The target was a bacterial PIN domain protein. The site lay mostly toward its C-terminal end, where strands, loops and a helix present both charged and hydrophobic side chains.

Target sequence: MTRVVLDTNIFISAILSPKSKAASIVKLVLDGKLHLVIAPAMWKELYAVLQYPKLQTLMKGNDVSMDEVKDLLYKIERIAITVPGAKKVDRTKKDVSDNMFLASAVEGKADFIVSGDSHLKEVKAFQGVEIVSPDVFIKMVRRE

The starting binder was a nanobody (VHH): EVQLVESGGGLVQAGGSLRLSCVASGITVESSALAWYRQPPGNERDWVATIVDDYINYADSVKGRFTVSRDNAKNTLYLQMNSLEPEDTATYYCWDRIRRIWGQGTLVTVSS

Predicted complex (target, then binder):
């Protein structure tokens, strides 16, 4: 089964836009078609972003309740592969938080990191992990 | 059974060209997510290129020198390698990204 790390913005986009490509990827995780790799620091970042007033306003404007978000995240947490995300990686100098995604992917033996972030995509590949956009990733997984 | 068989490796002088082939069976190259990897002597496998549908991407070290293509009639993936350098010396592997299947590899040696 394909193992994947998803950046924080994939989860946010999926929450705000159920018909988005990001939502399709999260649905594949929930359906057991993909195995999510995640670290405690990624959960911390996601929960912090969900507390931002701007995001809560966007959720209200899109009729997304916090209870629905909590239910989703609970389901994901129960099926995800949890890794420490603490391995030292000095691959990108522009954003130290990108190293968390690389470390977690290596620790969890992920096949992909799915990200729209240009800093992560500039890495392209790292220790057997390929970094791809959501658009490219969907093309790959539809081959099953 | 899915099988990938690489060929076309050999000894070539720096500045030369070589074309590698990856013949597939049990899958269709046209509809697959495939990649080229290489393993320099004594080192880990490095990503070279990925192809899926109309999307193609290359490692920075080979961009502009290497080209991936398909021949759907022969169910074959190609890697055209131009302007070869000694640092390109490696065993080259074809890889099915989703099915997680490697070929046996083909050795390319670039001499000075």
């Amino acid at each position: 089964m394909t193992r994947v790390v998803l950046d924080t913005n994939i989860f946010i986009s999926a929450i705000l836009s159920p018909k988005s490509k990001a939502a399709s990827i999260v649905k594949l995780v929930l359906d057991g078609k993909l195995h999510l790799v995640i670290a405690p620091a990624m959960w911390k970042e996601l929960y912090a972003v969900l507390q931002y007033p701007k995001l809560q306003t966007l959720m209200k404007g899109n009729d997304v309740s916090m209870d629905e978000v909590k239910d989703l995240l609970y389901k994901i947490e129960r099926i995800a592969i949890t890794v420490p995300g603490a391995k030292k990686v000095d691959r990108t100098k522009k954003d130290v938080s990108d190293n968390m995604f690389l470390a977690s992917a290596v620790e969890g033996k992920a096949d992909f990191i799915v990200s729209g972030d240009s800093h992560l995509k500039e890495v392209k590949a790292f220790q057997g992990v390929e970094i791809v956009s959501p658009d490219v990733f969907i093309k790959m997984v539809r081959r099953e | 059974e899915v099988q990938l068989v690489e060929s076309g490796g050999g000894l070539v002088q720096a500045g030369g060209s070589l074309r590698l082939s990856c013949v597939a069976s049990g899958i269709t190259v046209e509809s697959s997510a495939l990649a080229w990897y290489r393993q320099p002597p004594g080192n880990e496998r490095d990503w070279v290129a990925t192809i899926v549908d109309d999307y193609i991407n290359y490692a920075d070290s080979v961009k502009g020198r290497f080209t991936v293509s398909r021949d759907n009639a022969k169910n074959t993936l190609y890697l055209q390698m131009n302007s070869l350098e000694p640092e390109d010396t490696a065993t080259y592997y074809c890889w099915d990204r989703i099915r997680r299947i490697w070929g046996q590899g083909t050795l390319v040696t670039v001499s000075s």

Residues are numbered sequentially along each chain, not by an antibody scheme. All structures and outcomes here were computed from predicted interfaces, not measured. Each variant was built on the baseline, the best design up to that point.

The first variant changed the binder's Asp53 to Glu and Asn57 to Tyr in CDR2, and Ile98 to Val in CDR3. On the target, Asp53 had formed a salt bridge with Arg143, Asn57 had grazed Lys124, and Ile98 had rested against Met140 and Glu144. With these substitutions in place, the binder was predicted to bind worse. No reliable pose emerged to show why.

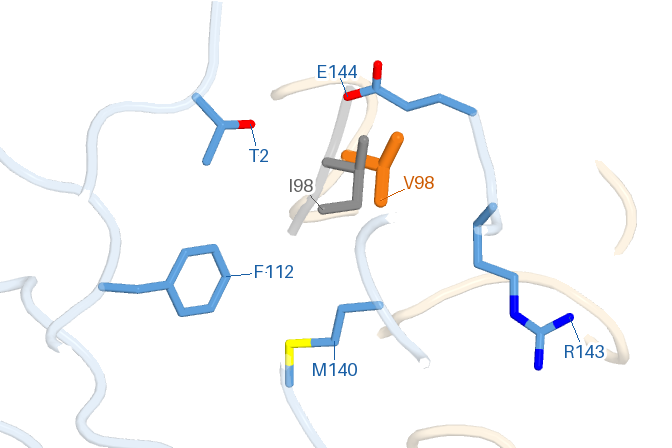
Ile98 to Val, overlaid on the baseline pose near target Met140 and Glu144, with the old side chain gray, the new one orange and target residues blue. Throughout, dashed lines are the polar contacts of just the one model drawn; the text goes by what most predictions agree on, which may be fewer bonds.

Next came Arg97 to Lys in CDR3. The arginine had leaned on the target's Phe112 and paired with its Glu130. The prediction was for a better binder, and this became the baseline. In a shifted pose, lysine stayed against both residues and hydrogen-bonded to the target backbone at Asp111 and Gly128. Its compact charged tip may have fitted among those backbone oxygens more easily.

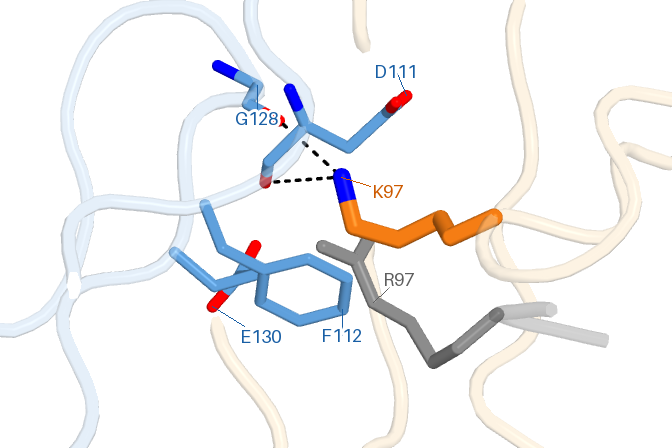
Arg97 to Lys, with target Asp111, Phe112, Gly128 and Glu130.

Ser31 to Tyr in CDR1 was paired with Ile56 to Thr in CDR2. The serine had touched target Arg143, while the isoleucine had no lasting partner. Modelled binding was comparable to that of the baseline, which was kept. The tyrosine met target Lys139, but the pose moved and binder Thr50 lost its hydrogen bond to target Glu130, so gains may have offset losses.

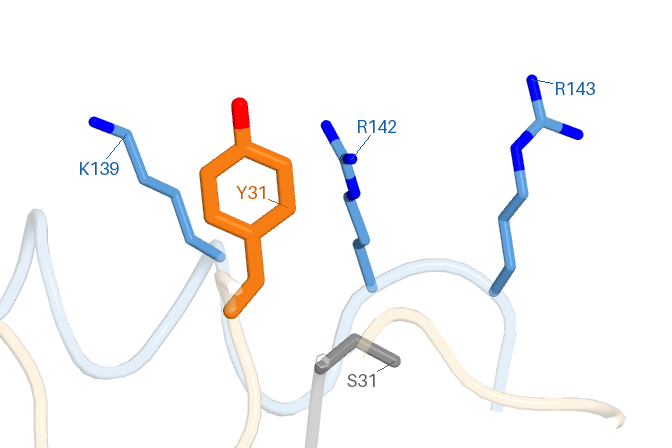
Ser31 to Tyr, with target Lys139, Arg142 and Arg143.

Tyr55 to Ile in CDR2 came with Lys97 to Gln. The tyrosine had only brushed target residues 130 to 132, whereas the lysine had held the backbone at Asp111 and Gly128. Following these substitutions, predicted binding was greatly impaired, with no dependable pose. Losing the positive charge was a plausible cause, though not an isolated one.

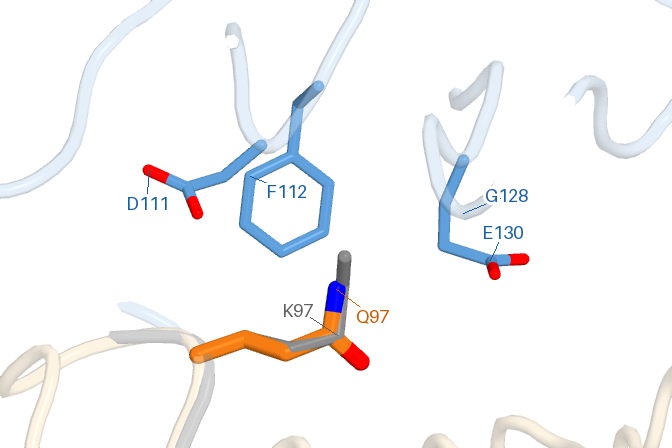
Lys97 to Gln, overlaid on the baseline pose near target Asp111, Gly128 and Glu130.

Another variant combined Ser31 to Tyr, Val52 to Tyr in CDR2 and Trp95 to Arg in CDR3. On the target, the serine had met Arg143, the valine had lain against Glu130 and Met140, and the tryptophan had scarcely reached Asp111. In computed binding, this variant was superior to the baseline and replaced it. Arg95 formed a salt bridge with target Asp111. Tyr52 lay on target Lys139 and Met140 and hydrogen-bonded to the Lys139 backbone, while Tyr31 only skimmed Arg143. The charge pair and the broad ring at 52 both looked useful, but their contributions could not be separated.

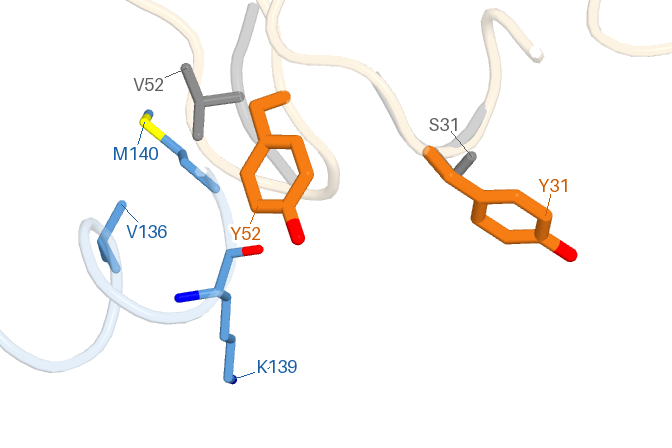
Val52 to Tyr and Ser31 to Tyr, with the old binder overlaid on the new pose near target Val136, Lys139 and Met140.

Ala33 to Lys in CDR1 was tried with Arg99 to Asp in CDR3. The alanine had sat against target Met140, and the arginine had lightly touched target Arg143. With this pair in place, the binder was expected to bind far worse. Its placement was uncertain, but a long, charged lysine may have been hard to accommodate beside the methionine.

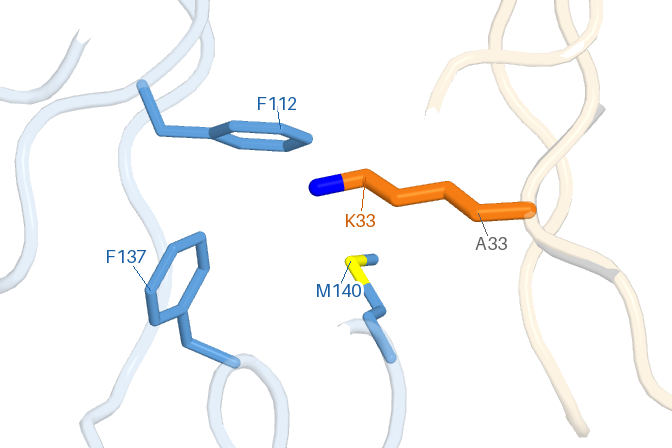
Ala33 to Lys, overlaid on the baseline pose near target Phe112, Phe137 and Met140.

Thr50 to Ile in CDR2 accompanied Arg100 to Leu in CDR3. The threonine had hydrogen-bonded to target Glu130, and the arginine had engaged the target's Met1 backbone and Asp111 carboxylate. The modelled result was a much worse binder without a trustworthy pose. Hydrocarbon side chains cannot make those polar bonds, so either loss could have been responsible.

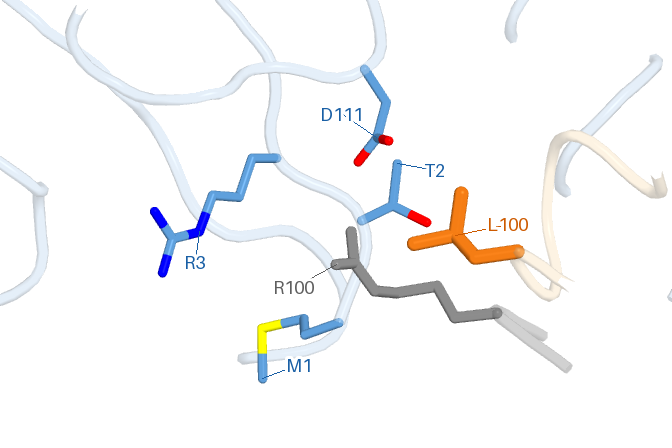
Arg100 to Leu, with target Met1, Arg3 and Asp111.

Leu34 to Ile in CDR1 was joined by two reversions, Tyr52 to Val and Lys97 to Arg. The leucine had made no regular contact, the tyrosine had covered target Lys139 and Met140, and the lysine had met target Phe112 and Glu130. Predicted binding was far weaker than the baseline's, and the pose was unresolved. The earlier preference for lysine over arginine at 97 suggested at least part of the reason.

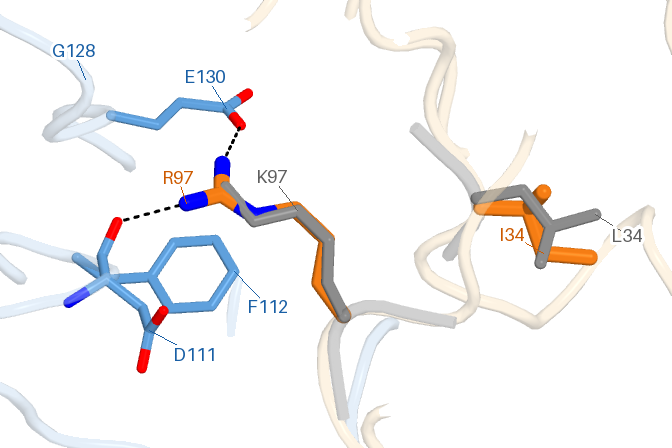
Lys97 to Arg and Leu34 to Ile, with target Asp111, Phe112 and Glu130.

Tyr31 to Phe came with Asp96 to Glu and Ile98 to Val in CDR3. The tyrosine had grazed target Arg143, and the aspartate had no consistent partner. The isoleucine had nestled against target Met140 and Val141, its backbone bonded to Thr2. After these changes, computed binding was severely impaired, with no clear pose. Valine may have been too short for that hydrophobic patch, although it was never tested alone.

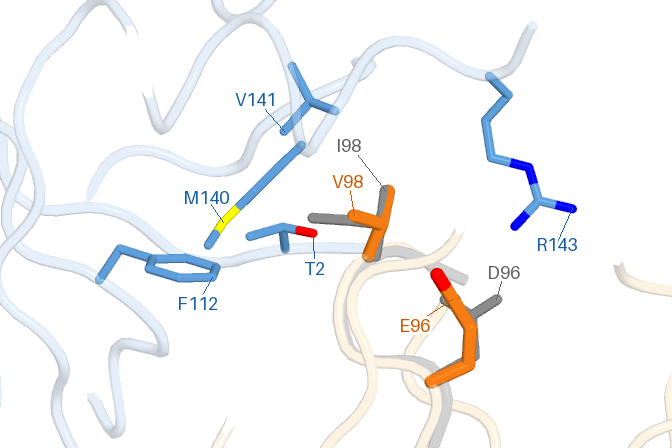
Ile98 to Val and Asp96 to Glu, with target Thr2, Met140 and Val141.

Ser32 to Ala in CDR1 was combined with Tyr52 to Ile. The serine had no stable contact, while the tyrosine had lain over target Lys139 and Met140. For predicted binding, the variant was on par with the baseline and was not adopted. Ile52 pressed against target Glu130 and Met140, suggesting that the tyrosine's ring and hydrogen bond were dispensable.

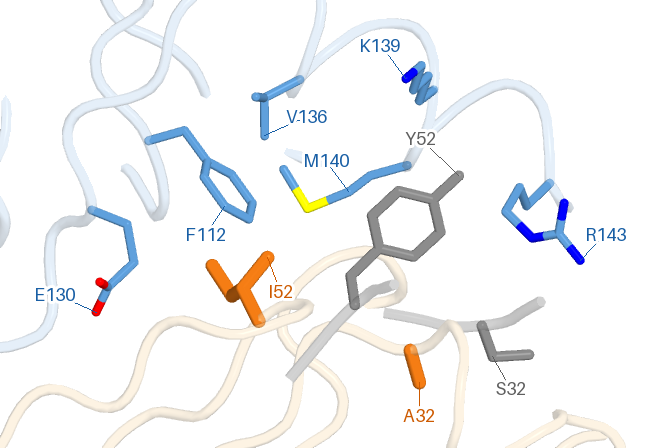
Tyr52 to Ile and Ser32 to Ala, with target Glu130, Lys139 and Met140.

Ile98 to Thr was then made alone, at the residue that had rested on target Met140 and Val141. With threonine in place, the binder was predicted to bind far worse and could not be placed reliably. Threonine branches like isoleucine but is smaller and polar, so this patch probably needed nonpolar bulk.

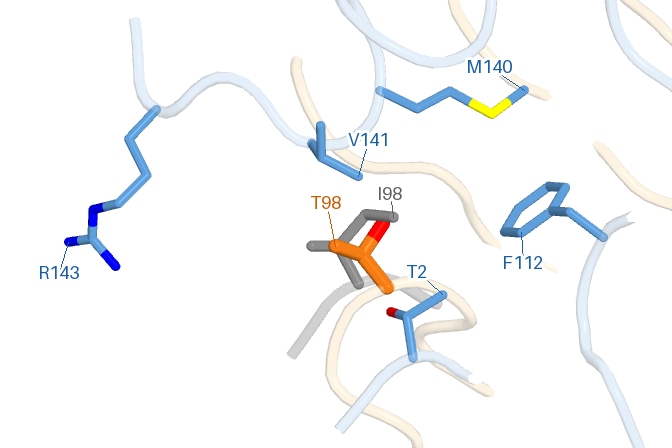
Ile98 to Thr, with target Phe112, Met140 and Val141.

Three neighbours changed together: Lys97 to Leu, Ile98 to Leu and Arg99 to Trp. Their target partners had been Phe112 and Glu130, Met140 and Val141, and, faintly, Arg143. The prediction was for a worse binder. In a shifted pose, Leu98 reached target Phe112, Phe137, Met140 and Val141, and Trp99 lay on Val141 and Arg143, but Leu97 hardly met the target. The added packing apparently did not repay the lost salt bridge to Glu130 and the contacts given up by the binder's framework Trp47.

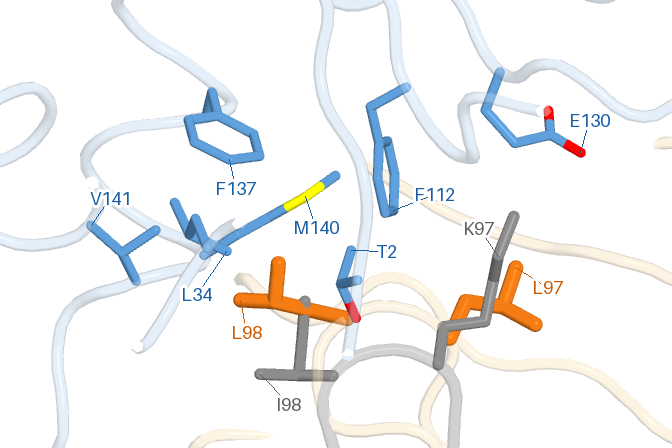
Ile98 to Leu and Lys97 to Leu, with target Phe112, Glu130, Phe137 and Met140.

Tyr52 to Phe, Tyr55 to His and Lys97 to Ala followed. Tyr52 had bonded to the target's Lys139 backbone, while Tyr55 and Lys97 had both engaged its Glu130. In expected binding, this variant fell far below the baseline, with no credible pose. Removing the charge at 97 was again a suspect, though the other substitutions could have contributed.

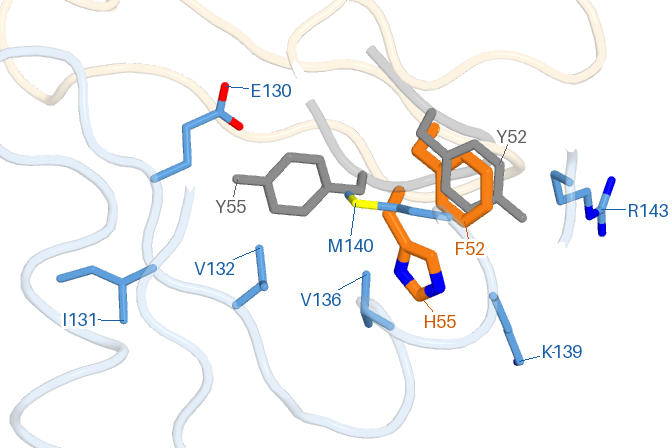
Tyr52 to Phe and Tyr55 to His, with target Glu130, Val136, Lys139 and Met140.

Ser32 to Val was paired with Tyr55 to Glu. The serine had lacked a steady partner, but the tyrosine had hydrogen-bonded to target Glu130 and covered Val132, Val136 and Met140. Following these substitutions, the complex showed improved predicted binding, and the variant became the baseline. Neither new side chain held a lasting contact, so the gain had no direct explanation. Binder Tyr52 picked up target Glu130 and Val132, perhaps using room the other ring had vacated.

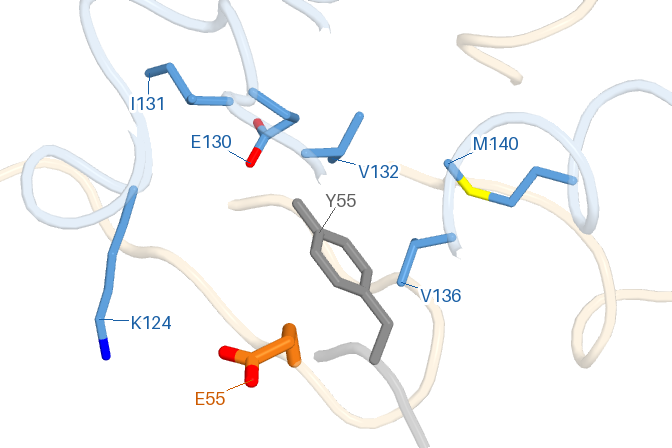
Tyr55 to Glu, with target Glu130, Val132, Val136 and Met140.

Ala33 to Pro altered a residue that now sat against target Phe112. Computed binding was level with the baseline, so alanine stayed. Proline touched both Phe112 and Met140 on the target, suggesting that another compact, nonpolar residue could fit without adding much.

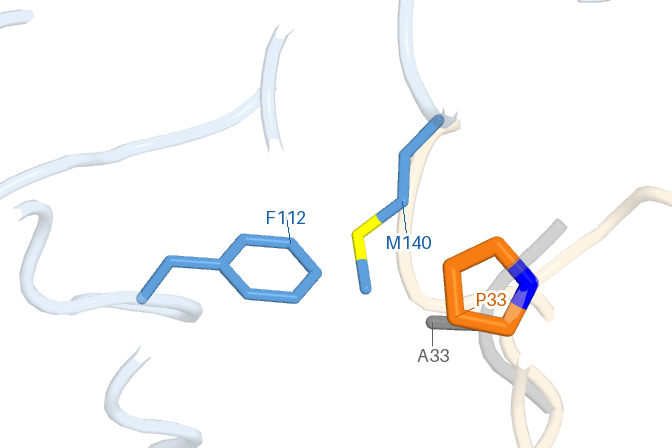
Ala33 to Pro, with target Phe112 and Met140.

Tyr31 to Leu replaced a ring that had lain along target Arg143. With leucine there, the binder was predicted to bind about the same, and the baseline stood. Leucine merely brushed target Met140, so the ring's contact probably mattered little.

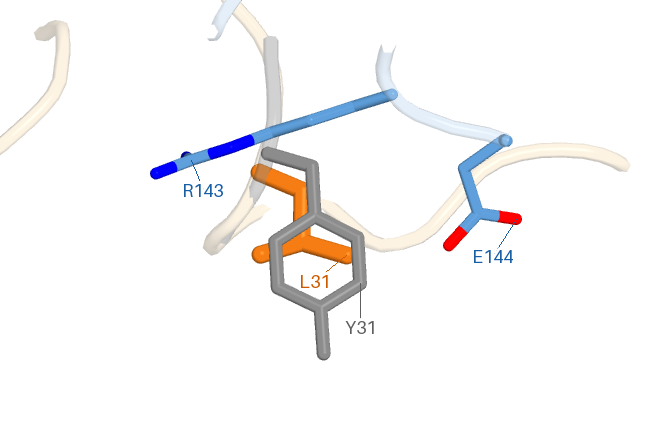
Tyr31 to Leu, with target Arg143 and Glu144.

Lys97 to Glu reversed the charge of a side chain that had bonded to the target's Gly128 backbone and paired with its Glu130. The modelled result was a far worse binder with no settled pose. Glutamate could not donate that hydrogen bond and was probably repelled by target Glu130 and Asp111.

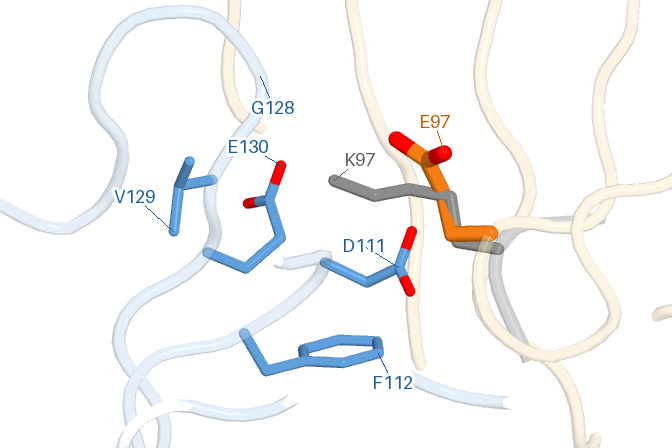
Lys97 to Glu, overlaid on the baseline pose near target Asp111, Gly128 and Glu130.

Asp53 to Gln changed a residue that had just reached target Val136. Predicted binding was comparable to that of the baseline, which was retained. Glutamine made only glancing contact with target Val136, Lys139 and Met140, consistent with a peripheral position.

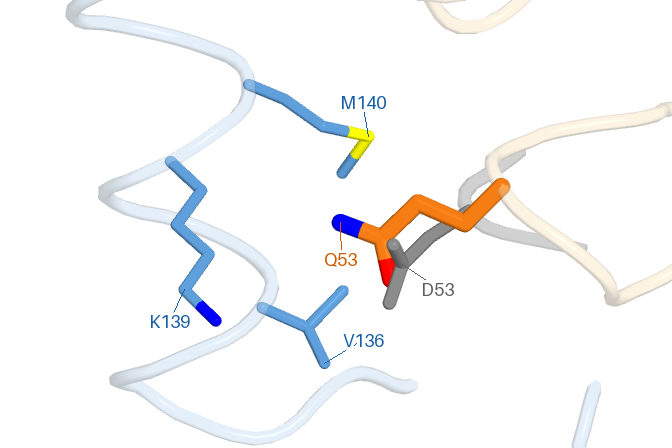
Asp53 to Gln, with target Val136, Lys139 and Met140.

The best design overall carried Ser31 to Tyr, Ser32 to Val, Val52 to Tyr, Tyr55 to Glu, Trp95 to Arg and Arg97 to Lys. It was predicted to bind far better than the start, with moderate confidence in its modelled interface.

Final sequence: EVQLVESGGGLVQAGGSLRLSCVASGITVEYVALAWYRQPPGNERDWVATIYDDEINYADSVKGRFTVSRDNAKNTLYLQMNSLEPEDTATYYCRDKIRRIWGQGTLVTVSS

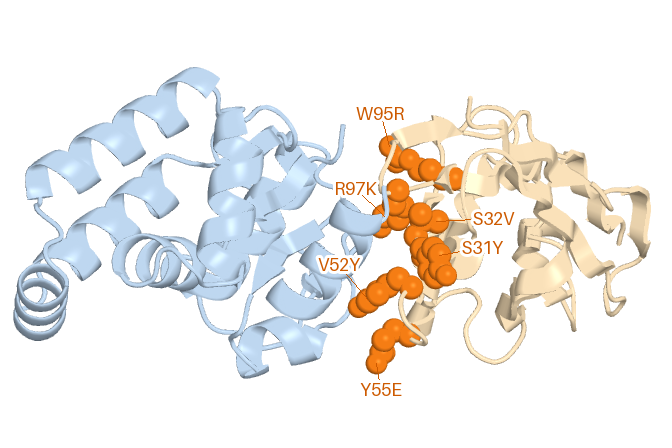
The whole final complex, with the target pale blue, the binder pale orange and side chains that differ from the start as orange spheres.

Taken together, the predictions favored a binder that met the target's two acidic residues with positive charge: Lys97 at Glu130, and Arg95 and Arg100 at Asp111. The evidence was firmest for Lys97, since those arginines changed only alongside other residues. Binder Thr50 and Asn57 added hydrogen bonds to Glu130, and Trp47 covered the target loop at Ala125, Gln127 and Gly128.

The hydrophobic surface around target Phe112 and Met140 favored isoleucine at binder position 98, a compact nonpolar residue at 33, and a sizeable side chain such as tyrosine or isoleucine at 52. Positions 31 and 53 tolerated some change, and 55 did not need a ring. The predictions argued most clearly against a negative charge at 97 or a small polar residue at 98, and more tentatively against neutral residues at 97 or stripping the polar groups from 50 and 100.